Engineer: The target is a DUF1934 domain-containing protein from Streptococcus, possibly just one domain of it: MDIHLRNEIDLDGQIEVVDQQFQVEVKEKDGNLYLIYSNDEAEKVVIKCDEEELVMTRFSTPKSIMRFISGKEAIVTIPTPLGIQHFVTDTKRYQLNRSDQSVQLQYELKGLENQQLFASYDLEISWK

The starting binder is a nanobody: QVQLVESGGGLVQAGGSLRLSCAASGFTLRISIVWWYRQAPGKEREWVAAINVPRGRTWYADSVKGRFTISRDNAKNTVYLQMNSLKPEDTAVYYCNVNDFNNGPGPRDYWGQGTQVTVSA

In silico complex, binder last:
């Protein structure tokens, strides 16, 4: 079974498309869907999602955790030698379709105390 | 393969200038925040400057404001740190750090190996 991640990234009006495919293990427990794969740097990635939110954990050193909450902002934190760096995901649209085996995610990534927009994303995740 | 390579370090007299480079390969810096950190012997690593590459916005530590300038060259996939009016207390290994938002919904964190800057009195 393969996971397909297609991310359309808007950089000040210029669109970049990142399109990735990996082998995936799919599990379901207590209403949560788990998508487990290894990325192109051989790091384990776990996506945990339901109808309200998606959490992506990348097992790098240190690990990276992204959270997307339907219609809301969520904080992403990165430990650094000088303290924690804060980014915010502002999820404008989130749709899990269990029958189609897909997630659609539209979000903005903002960071640093002043809410500066870094980029806008249209991410489609599918597995089949 | 993802790689960050710092260059441009060296020995310089106080009051002099150096330009450091942080060149990326295996990914584009276009959707990145690039940080410069430094670490002097026996001290903790400290933040120096940052740039939001998509928007070009910059930030500086108080100790370097007015002397250091961070900039980008997207065509060369490189970020620079122009260091002017150097002081002996600027002596350190300088590291670039990249928060990369290109490949996936979350940031990747990359560090270069560092470049030595030595400022003599």
């Amino acid at each position: 079974m393969d996971i397909h991640l297609r991310n359309e990234i808007d950089l000040d009006g210029q669109i970049e498309v990142v399109d990735q495919q990996f082998q995936v293990e799919v599990k379901e427990k207590d209403g949560n869907l788990y998508l487990i794969y290894s990325n192109d740097e051989a790091e384990k990635v776990v996506i945990k999602c339901d109808e309200e939110e998606l959490v992506m954990t990348r097992f790098s050193t240190p690990k990276s955790i992204m959270r997307f909450i339907s219609g809301k902002e969520a904080i992403v934190t990165i430990p650094t030698p000088l303290g924690i760096q804060h980014f915010v995901t502002d999820t404008k649209r989130y749709q899990l379709n269990r029958s189609d085996q897909s997630v659609q995610l539209q979000y903005e990534l903002k960071g640093l105390e002043n809410q500066q927009l870094f980029a806008s994303y249209d991410l489609e995740i599918s597995w089949k | 393969q993802v790689q960050l390579v710092e260059s441009g370090g060296g020995l310089v007299q106080a009051g002099g200038s150096l330009r450091l480079s942080c060149a990326a390969s295996g990914f584009t810096l276009r959707i990145s925040i690039v940080w410069w950190y430094r670490q002097a012997p026996g001290k903790e690593r400290e933040w120096v400057a940052a740039i939001n590459v998509p928007r070009g916005r910059t930030w500086y530590a108080d100790s370097v404001k007015g002397r250091f300038t961070i900039s980008r060259d997207n065509a060369k996939n490189t970020v620079y740190l122009q260091m002017n009016s150097l002081k002996p207390e600027d002596t350190a290994v300088y590291y670039c750090n990249v928060n990369d938002f290109n490949n996936g919904p979350g940031p990747r964190d990359y560090w270069g190996q560092g470049t030595q800057v030595t400022v003599s009195a």

Numbering runs sequentially along each chain. What is the site like?

Analyst: It is largely hydrophobic strand surface, including target I9, M56, F87 and F118, bordered by charged residues such as D12, D40, E41 and R58. All three binder CDRs reach it. The structures and binding changes here are all computed, and none is confirmed by measurement.

Engineer: Would N102L, in CDR3, be worth keeping?

Analyst: No, predicted binding declines. The asparagine only grazes target I9 and V18. Leucine might seem to suit them, but the variant has no reliable pose to explain the loss.

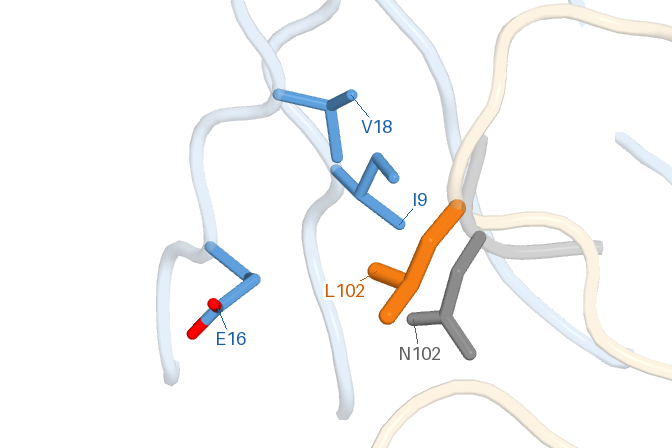
N102L near target I9, E16 and V18, with the old side chain gray, the new one orange and target residues blue. Throughout, dashed lines are the polar contacts of just the one model drawn; the text goes by what most predictions agree on, which may be fewer bonds.

Engineer: Would R108Y, also in CDR3, tighten or loosen the grip?

Analyst: Loosen it, as modelled. The arginine forms salt bridges with target D40 and E41, despite lying against the like-charged R58. Neutral tyrosine may suit this charged patch poorly, though its placement is uncertain.

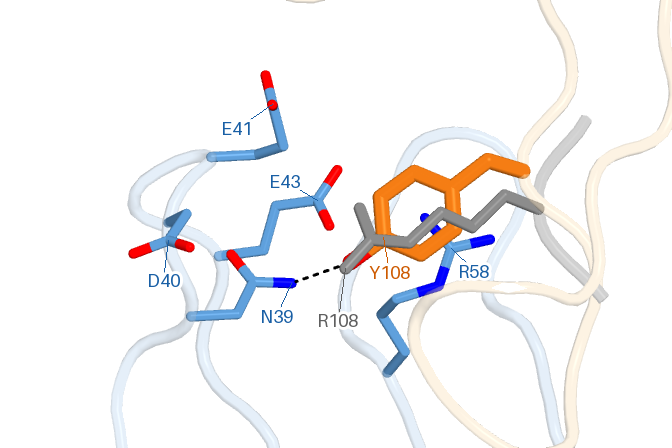
R108Y beside target D40, E41 and R58.

Engineer: Would binding be better or worse after G104P in the same loop?

Analyst: Far better, by prediction, and this becomes the current lead. Glycine hardly meets the target, whereas proline packs on target M56. Binder N103 gains target V18, and binder P105 gains T57 and a backbone hydrogen bond to R58, though contacts with target L123 and M66 are lost. Proline probably stiffens the loop while adding hydrophobic surface.

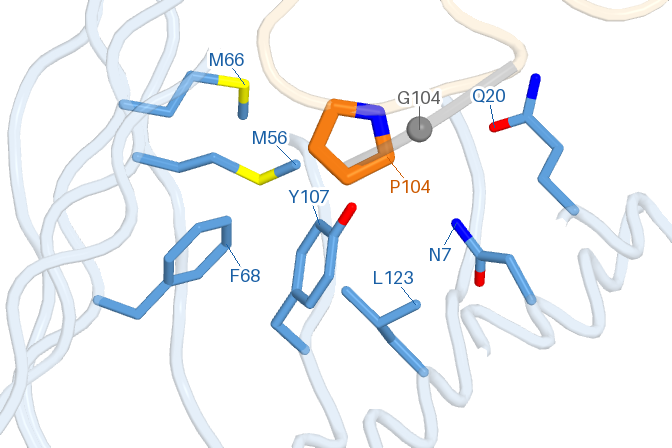
G104P among target M56, M66, F68 and L123.

Engineer: Is I31Y, in CDR1, worth adding to that?

Analyst: No, predicted binding falls sharply. Isoleucine nestles against target I9, F118 and A119. Tyrosine yields no dependable pose, perhaps because its ring is too large there.

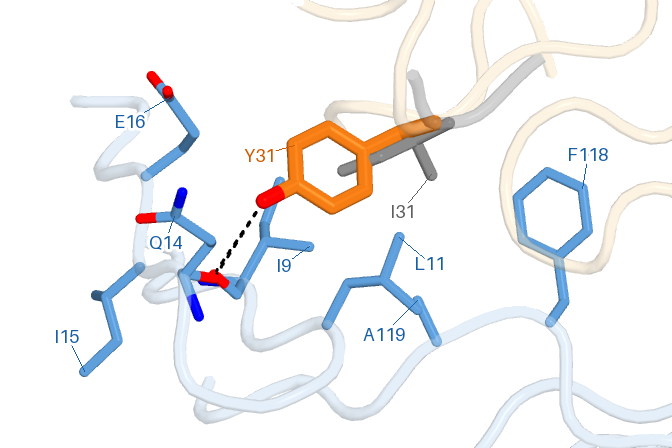
I31Y near target I9, F118 and A119.

Engineer: Does P107L in CDR3 tighten or loosen the grip?

Analyst: It is expected to loosen it greatly. The proline rests on target I78 and hydrogen bonds through its backbone to R58. With leucine the pose is unresolved, so hydrophobicity alone seems not to replace the ring.

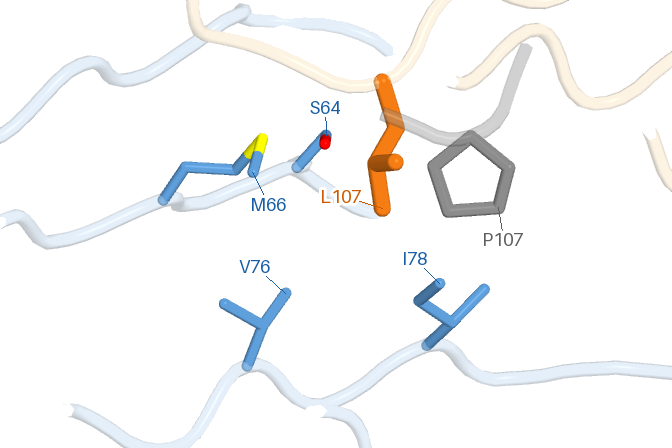
P107L near target M66 and I78.

Engineer: Better or worse with R55G in CDR2 and P105M in CDR3?

Analyst: Much worse, in the prediction. Binder R55 had a salt bridge to target D12 and a hydrogen bond to the L117 backbone; glycine merely brushes Q116. Methionine at 105 keeps target M56 and R58 but gives up packing on T57, S64 and M66, and the backbone bond to R58. Either edit could be responsible.

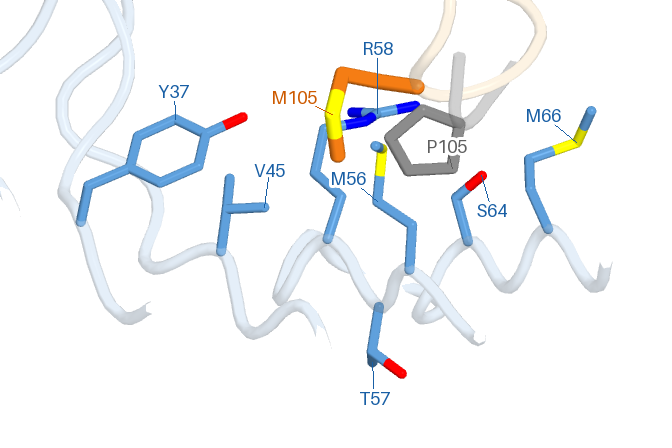
P105M beside target M56, T57, R58, S64 and M66.

Engineer: Would S32Y in CDR1 with P54S in CDR2 be worth adopting?

Analyst: No, computed binding drops steeply. Binder S32 scarcely reaches target F118, while P54 packs on both L11 and F118. Added bulk or lost hydrophobic contact could each hurt, but no trustworthy pose emerges.

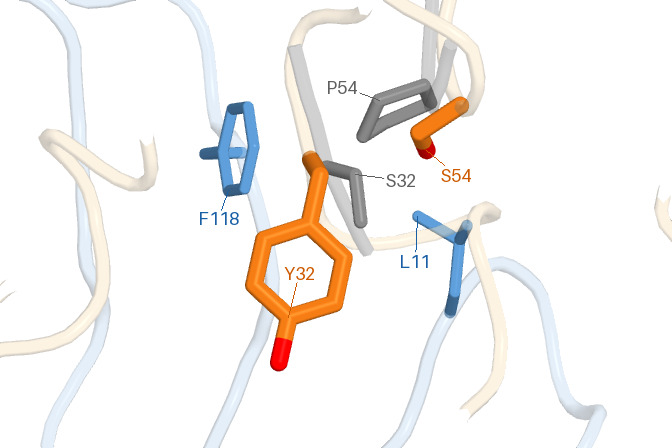
P54S and S32Y near target L11 and F118, with the variant laid onto the earlier design's pose.

Engineer: What do R30Q in CDR1 and Y110K in CDR3 do to the grip?

Analyst: They are predicted to loosen it. Glutamine still packs on target L11, but trades the salt bridge to E16 for a hydrogen bond and loses Q14 and the bond to the L11 backbone. The tyrosine only skimmed target E41, and lysine finds no stable partner. The contacts point toward position 30 without isolating it.

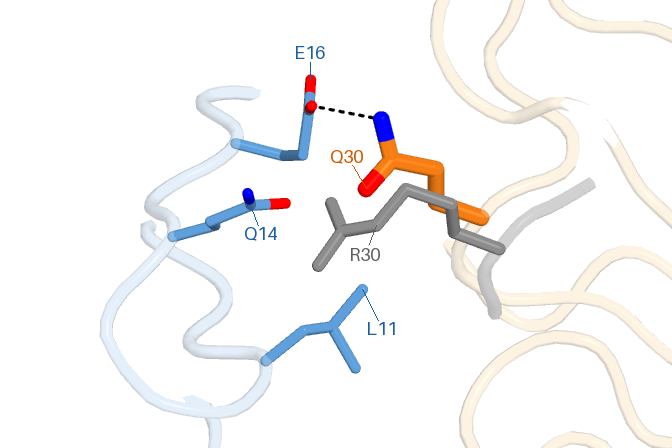
R30Q beside target L11, Q14 and E16.

Engineer: Better or worse with R55P alone?

Analyst: Far worse, as modelled. Proline can neither pair with target D12 nor reach the L117 backbone, and binder CDR1 loses contacts too. Together with the glycine variant, this suggests the long, positive side chain matters.

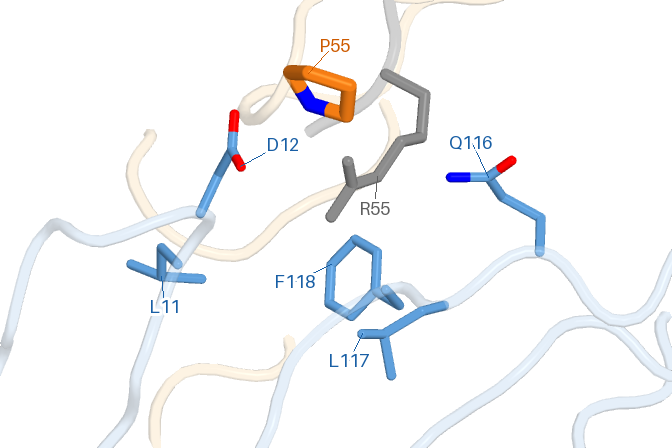
R55P near target D12, Q116 and L117.

Engineer: Would P54A be worth keeping?

Analyst: No, predicted binding weakens. Alanine still touches target L11 and F118, but binder I33 loses F118. The proline may hold the neighboring loops in place.

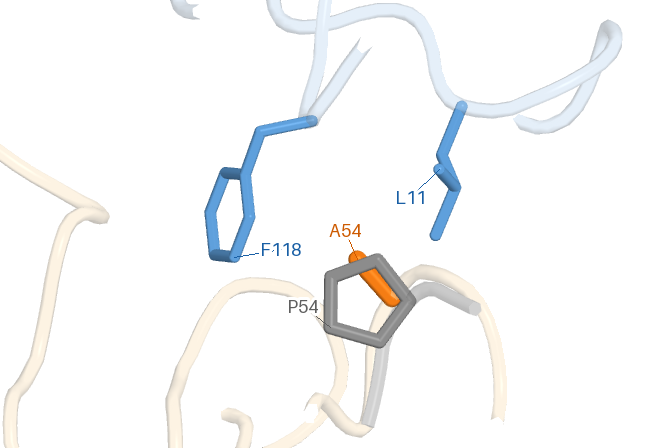
P54A against target L11 and F118.

Engineer: Would N102R with N103L tighten or loosen the grip?

Analyst: Tighten it, by prediction, making this the current lead. Binder R102 keeps target I9 and adds V18 and a backbone hydrogen bond to N7. Binder L103 keeps V18 and adds Q20. Backbone bonds to target S64 disappear, but the longer side chains plausibly cover the strands better. Neither edit earns the credit alone.

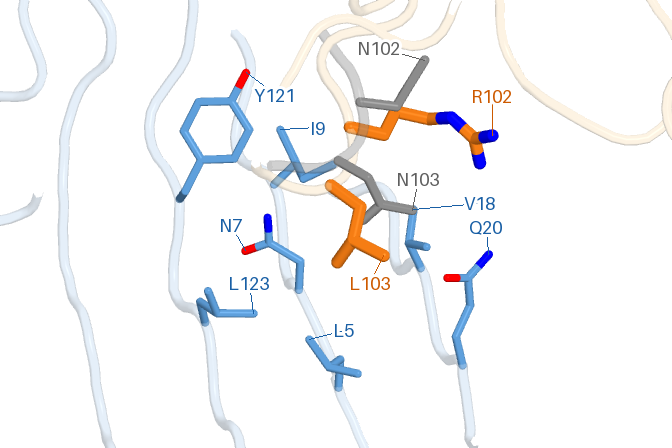
N102R and N103L along target N7, I9, V18 and Q20.

Engineer: Better or worse after R30I and P104G?

Analyst: Worse, the prediction says. Isoleucine loses the hydrogen bond to target Q14 and hardly meets L11. Binder P104 now sits against target M56, M66, F68 and L123, all of which glycine abandons. That fits the earlier gain from proline, though both edits may contribute.

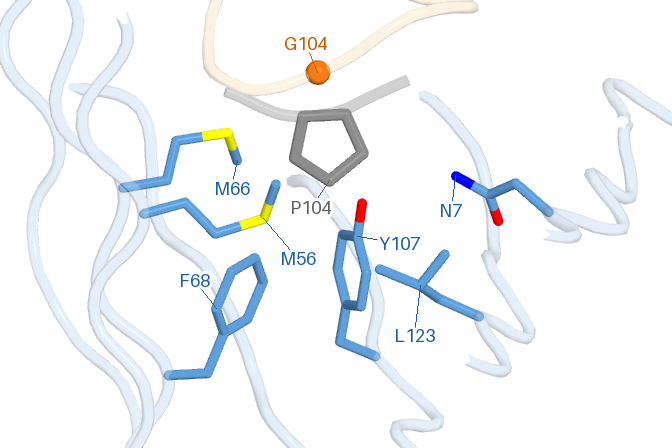
P104G among target M56, M66, F68 and L123.

Engineer: Is P104L worth adopting?

Analyst: No, modelled binding declines. Leucine retains target M56, M66 and L123 but misses F68. Binder R102 also loses its bond to target N7, and binder L103 leaves V18. Proline's shape seems to matter for its neighbors too.

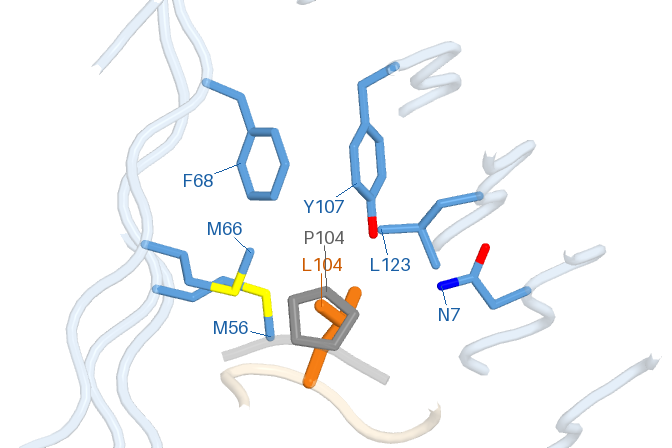
P104L among target M56, M66, F68 and L123.

Engineer: Does R108E tighten or loosen the grip?

Analyst: Likely neither, as computed, so the current lead stays. Glutamate gives up the salt bridges to target D40 and E41 and forms one with R58, while approaching the like-charged E43. This mixed patch apparently offers a partner to either charge, which tyrosine lacked.

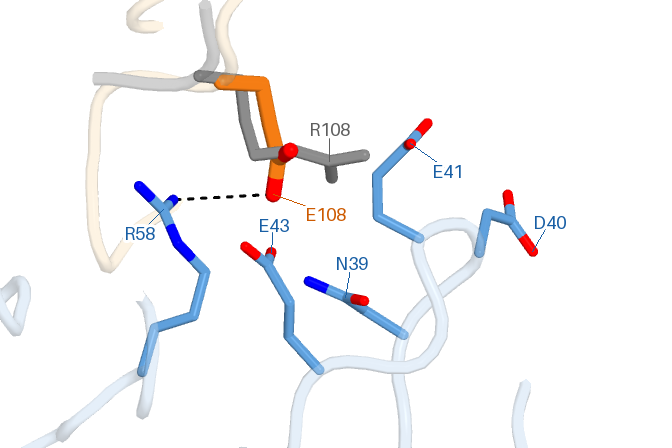
R108E among target D40, E41, E43 and R58.

Engineer: Better or worse with T28N in CDR1?

Analyst: Predicted binding is similar, and the edit is not carried forward. Both small polar side chains lie against target E16. Binder I31 gains target F118 and A119, without evident benefit.

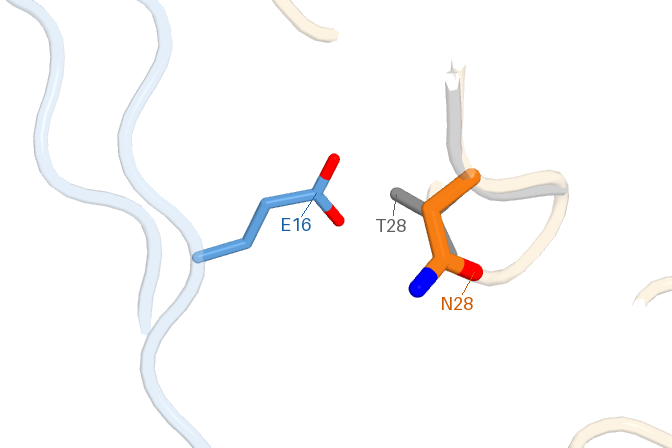
T28N beside target E16.

Engineer: Would P107Q be worth keeping?

Analyst: No, binding is expected to decline. Glutamine preserves the backbone bond to target R58 but loses I78, and binder R108 stops packing on R58. With leucine also unfavorable, proline's compact, rigid ring looks important.

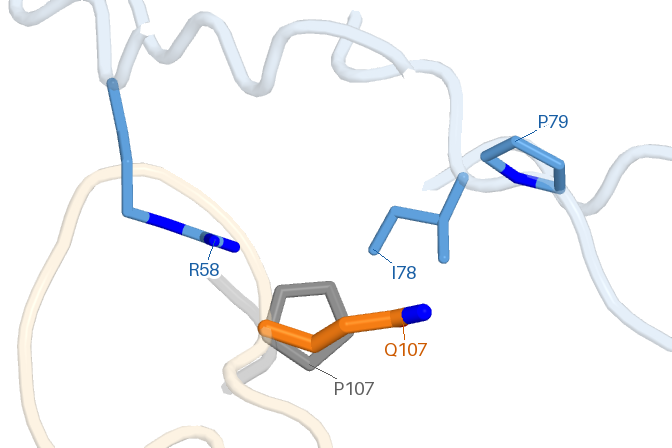
P107Q near target R58 and I78.

Engineer: Would F101M in CDR3 tighten or loosen the grip?

Analyst: Loosen it, in the model. Phenylalanine packs among target I78, F87, L109 and F118, with a backbone hydrogen bond to Y121. Methionine keeps all but L109, and probably fills the space less fully than a flat ring.

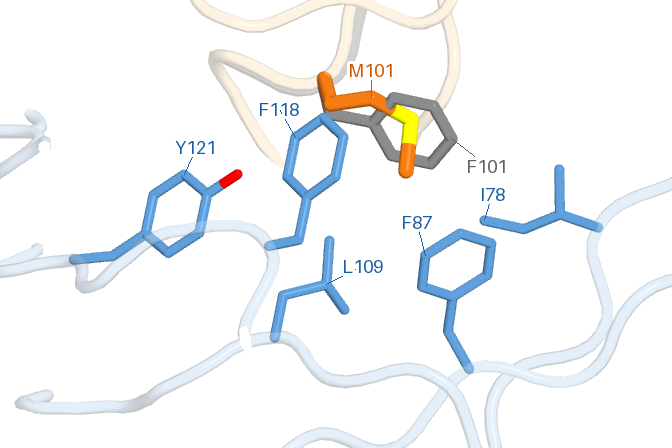
F101M among target I78, F87, L109, F118 and Y121.

Engineer: Better or worse with F101L and R108S?

Analyst: Much worse, by prediction, and the pose shifts. Leucine keeps the bond to target Y121 but leaves the hydrophobic cluster for L11. Serine hydrogen bonds to target R58 and forms no salt bridge. Binder CDR1 loses contacts as well, and the blame cannot be divided between the edits.

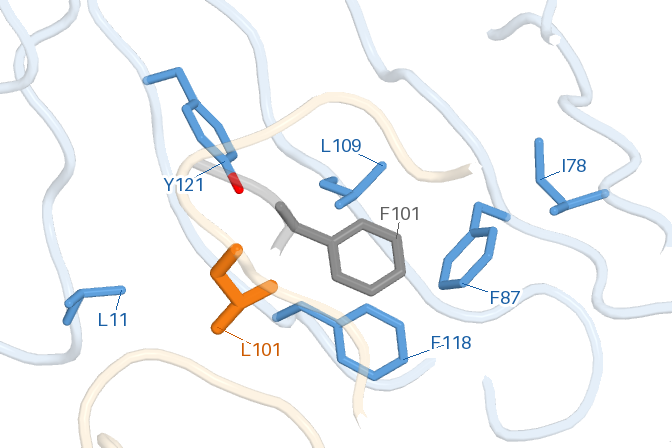
F101L near target L11, I78, F87, L109 and F118.

Engineer: Which design is best overall?

Analyst: The one carrying G104P, N102R and N103L. It has a confidently modelled interface and is predicted to bind far better than the start: QVQLVESGGGLVQAGGSLRLSCAASGFTLRISIVWWYRQAPGKEREWVAAINVPRGRTWYADSVKGRFTISRDNAKNTVYLQMNSLKPEDTAVYYCNVNDFRLPPGPRDYWGQGTQVTVSA

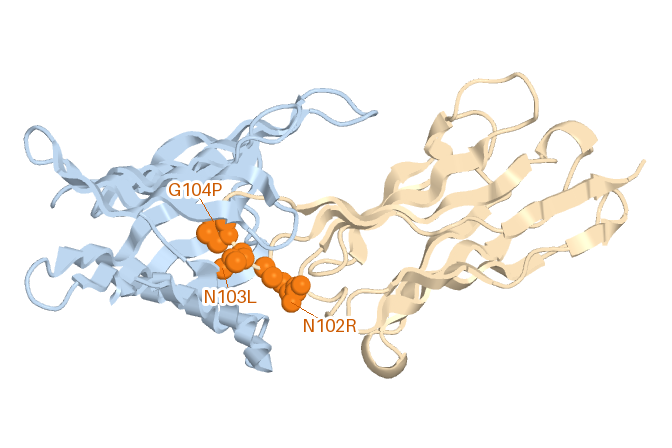
The whole final complex, with the target pale blue, the binder pale orange and side chains that differ from the start as orange spheres.

Engineer: So what does this target want from a binder?

Analyst: The predictions favor a shaped, hydrophobic CDR3: an aromatic F101 against target F87, L109 and F118, proline at 104 against M56 and F68, and proline at 107 against I78. They also favor R102 and L103 as a pair along the strands around target V18, and a charge of either sign at binder 108.

Elsewhere, they favor compact I31 and P54 near target L11 and F118, and R55 reaching D12. Binder R30 and P105 look worth retaining, though each is changed only alongside another edit. They argue against replacing the interface prolines, putting a bulky ring at 31, removing the ring at 101, or stripping the charge from 55 or 108.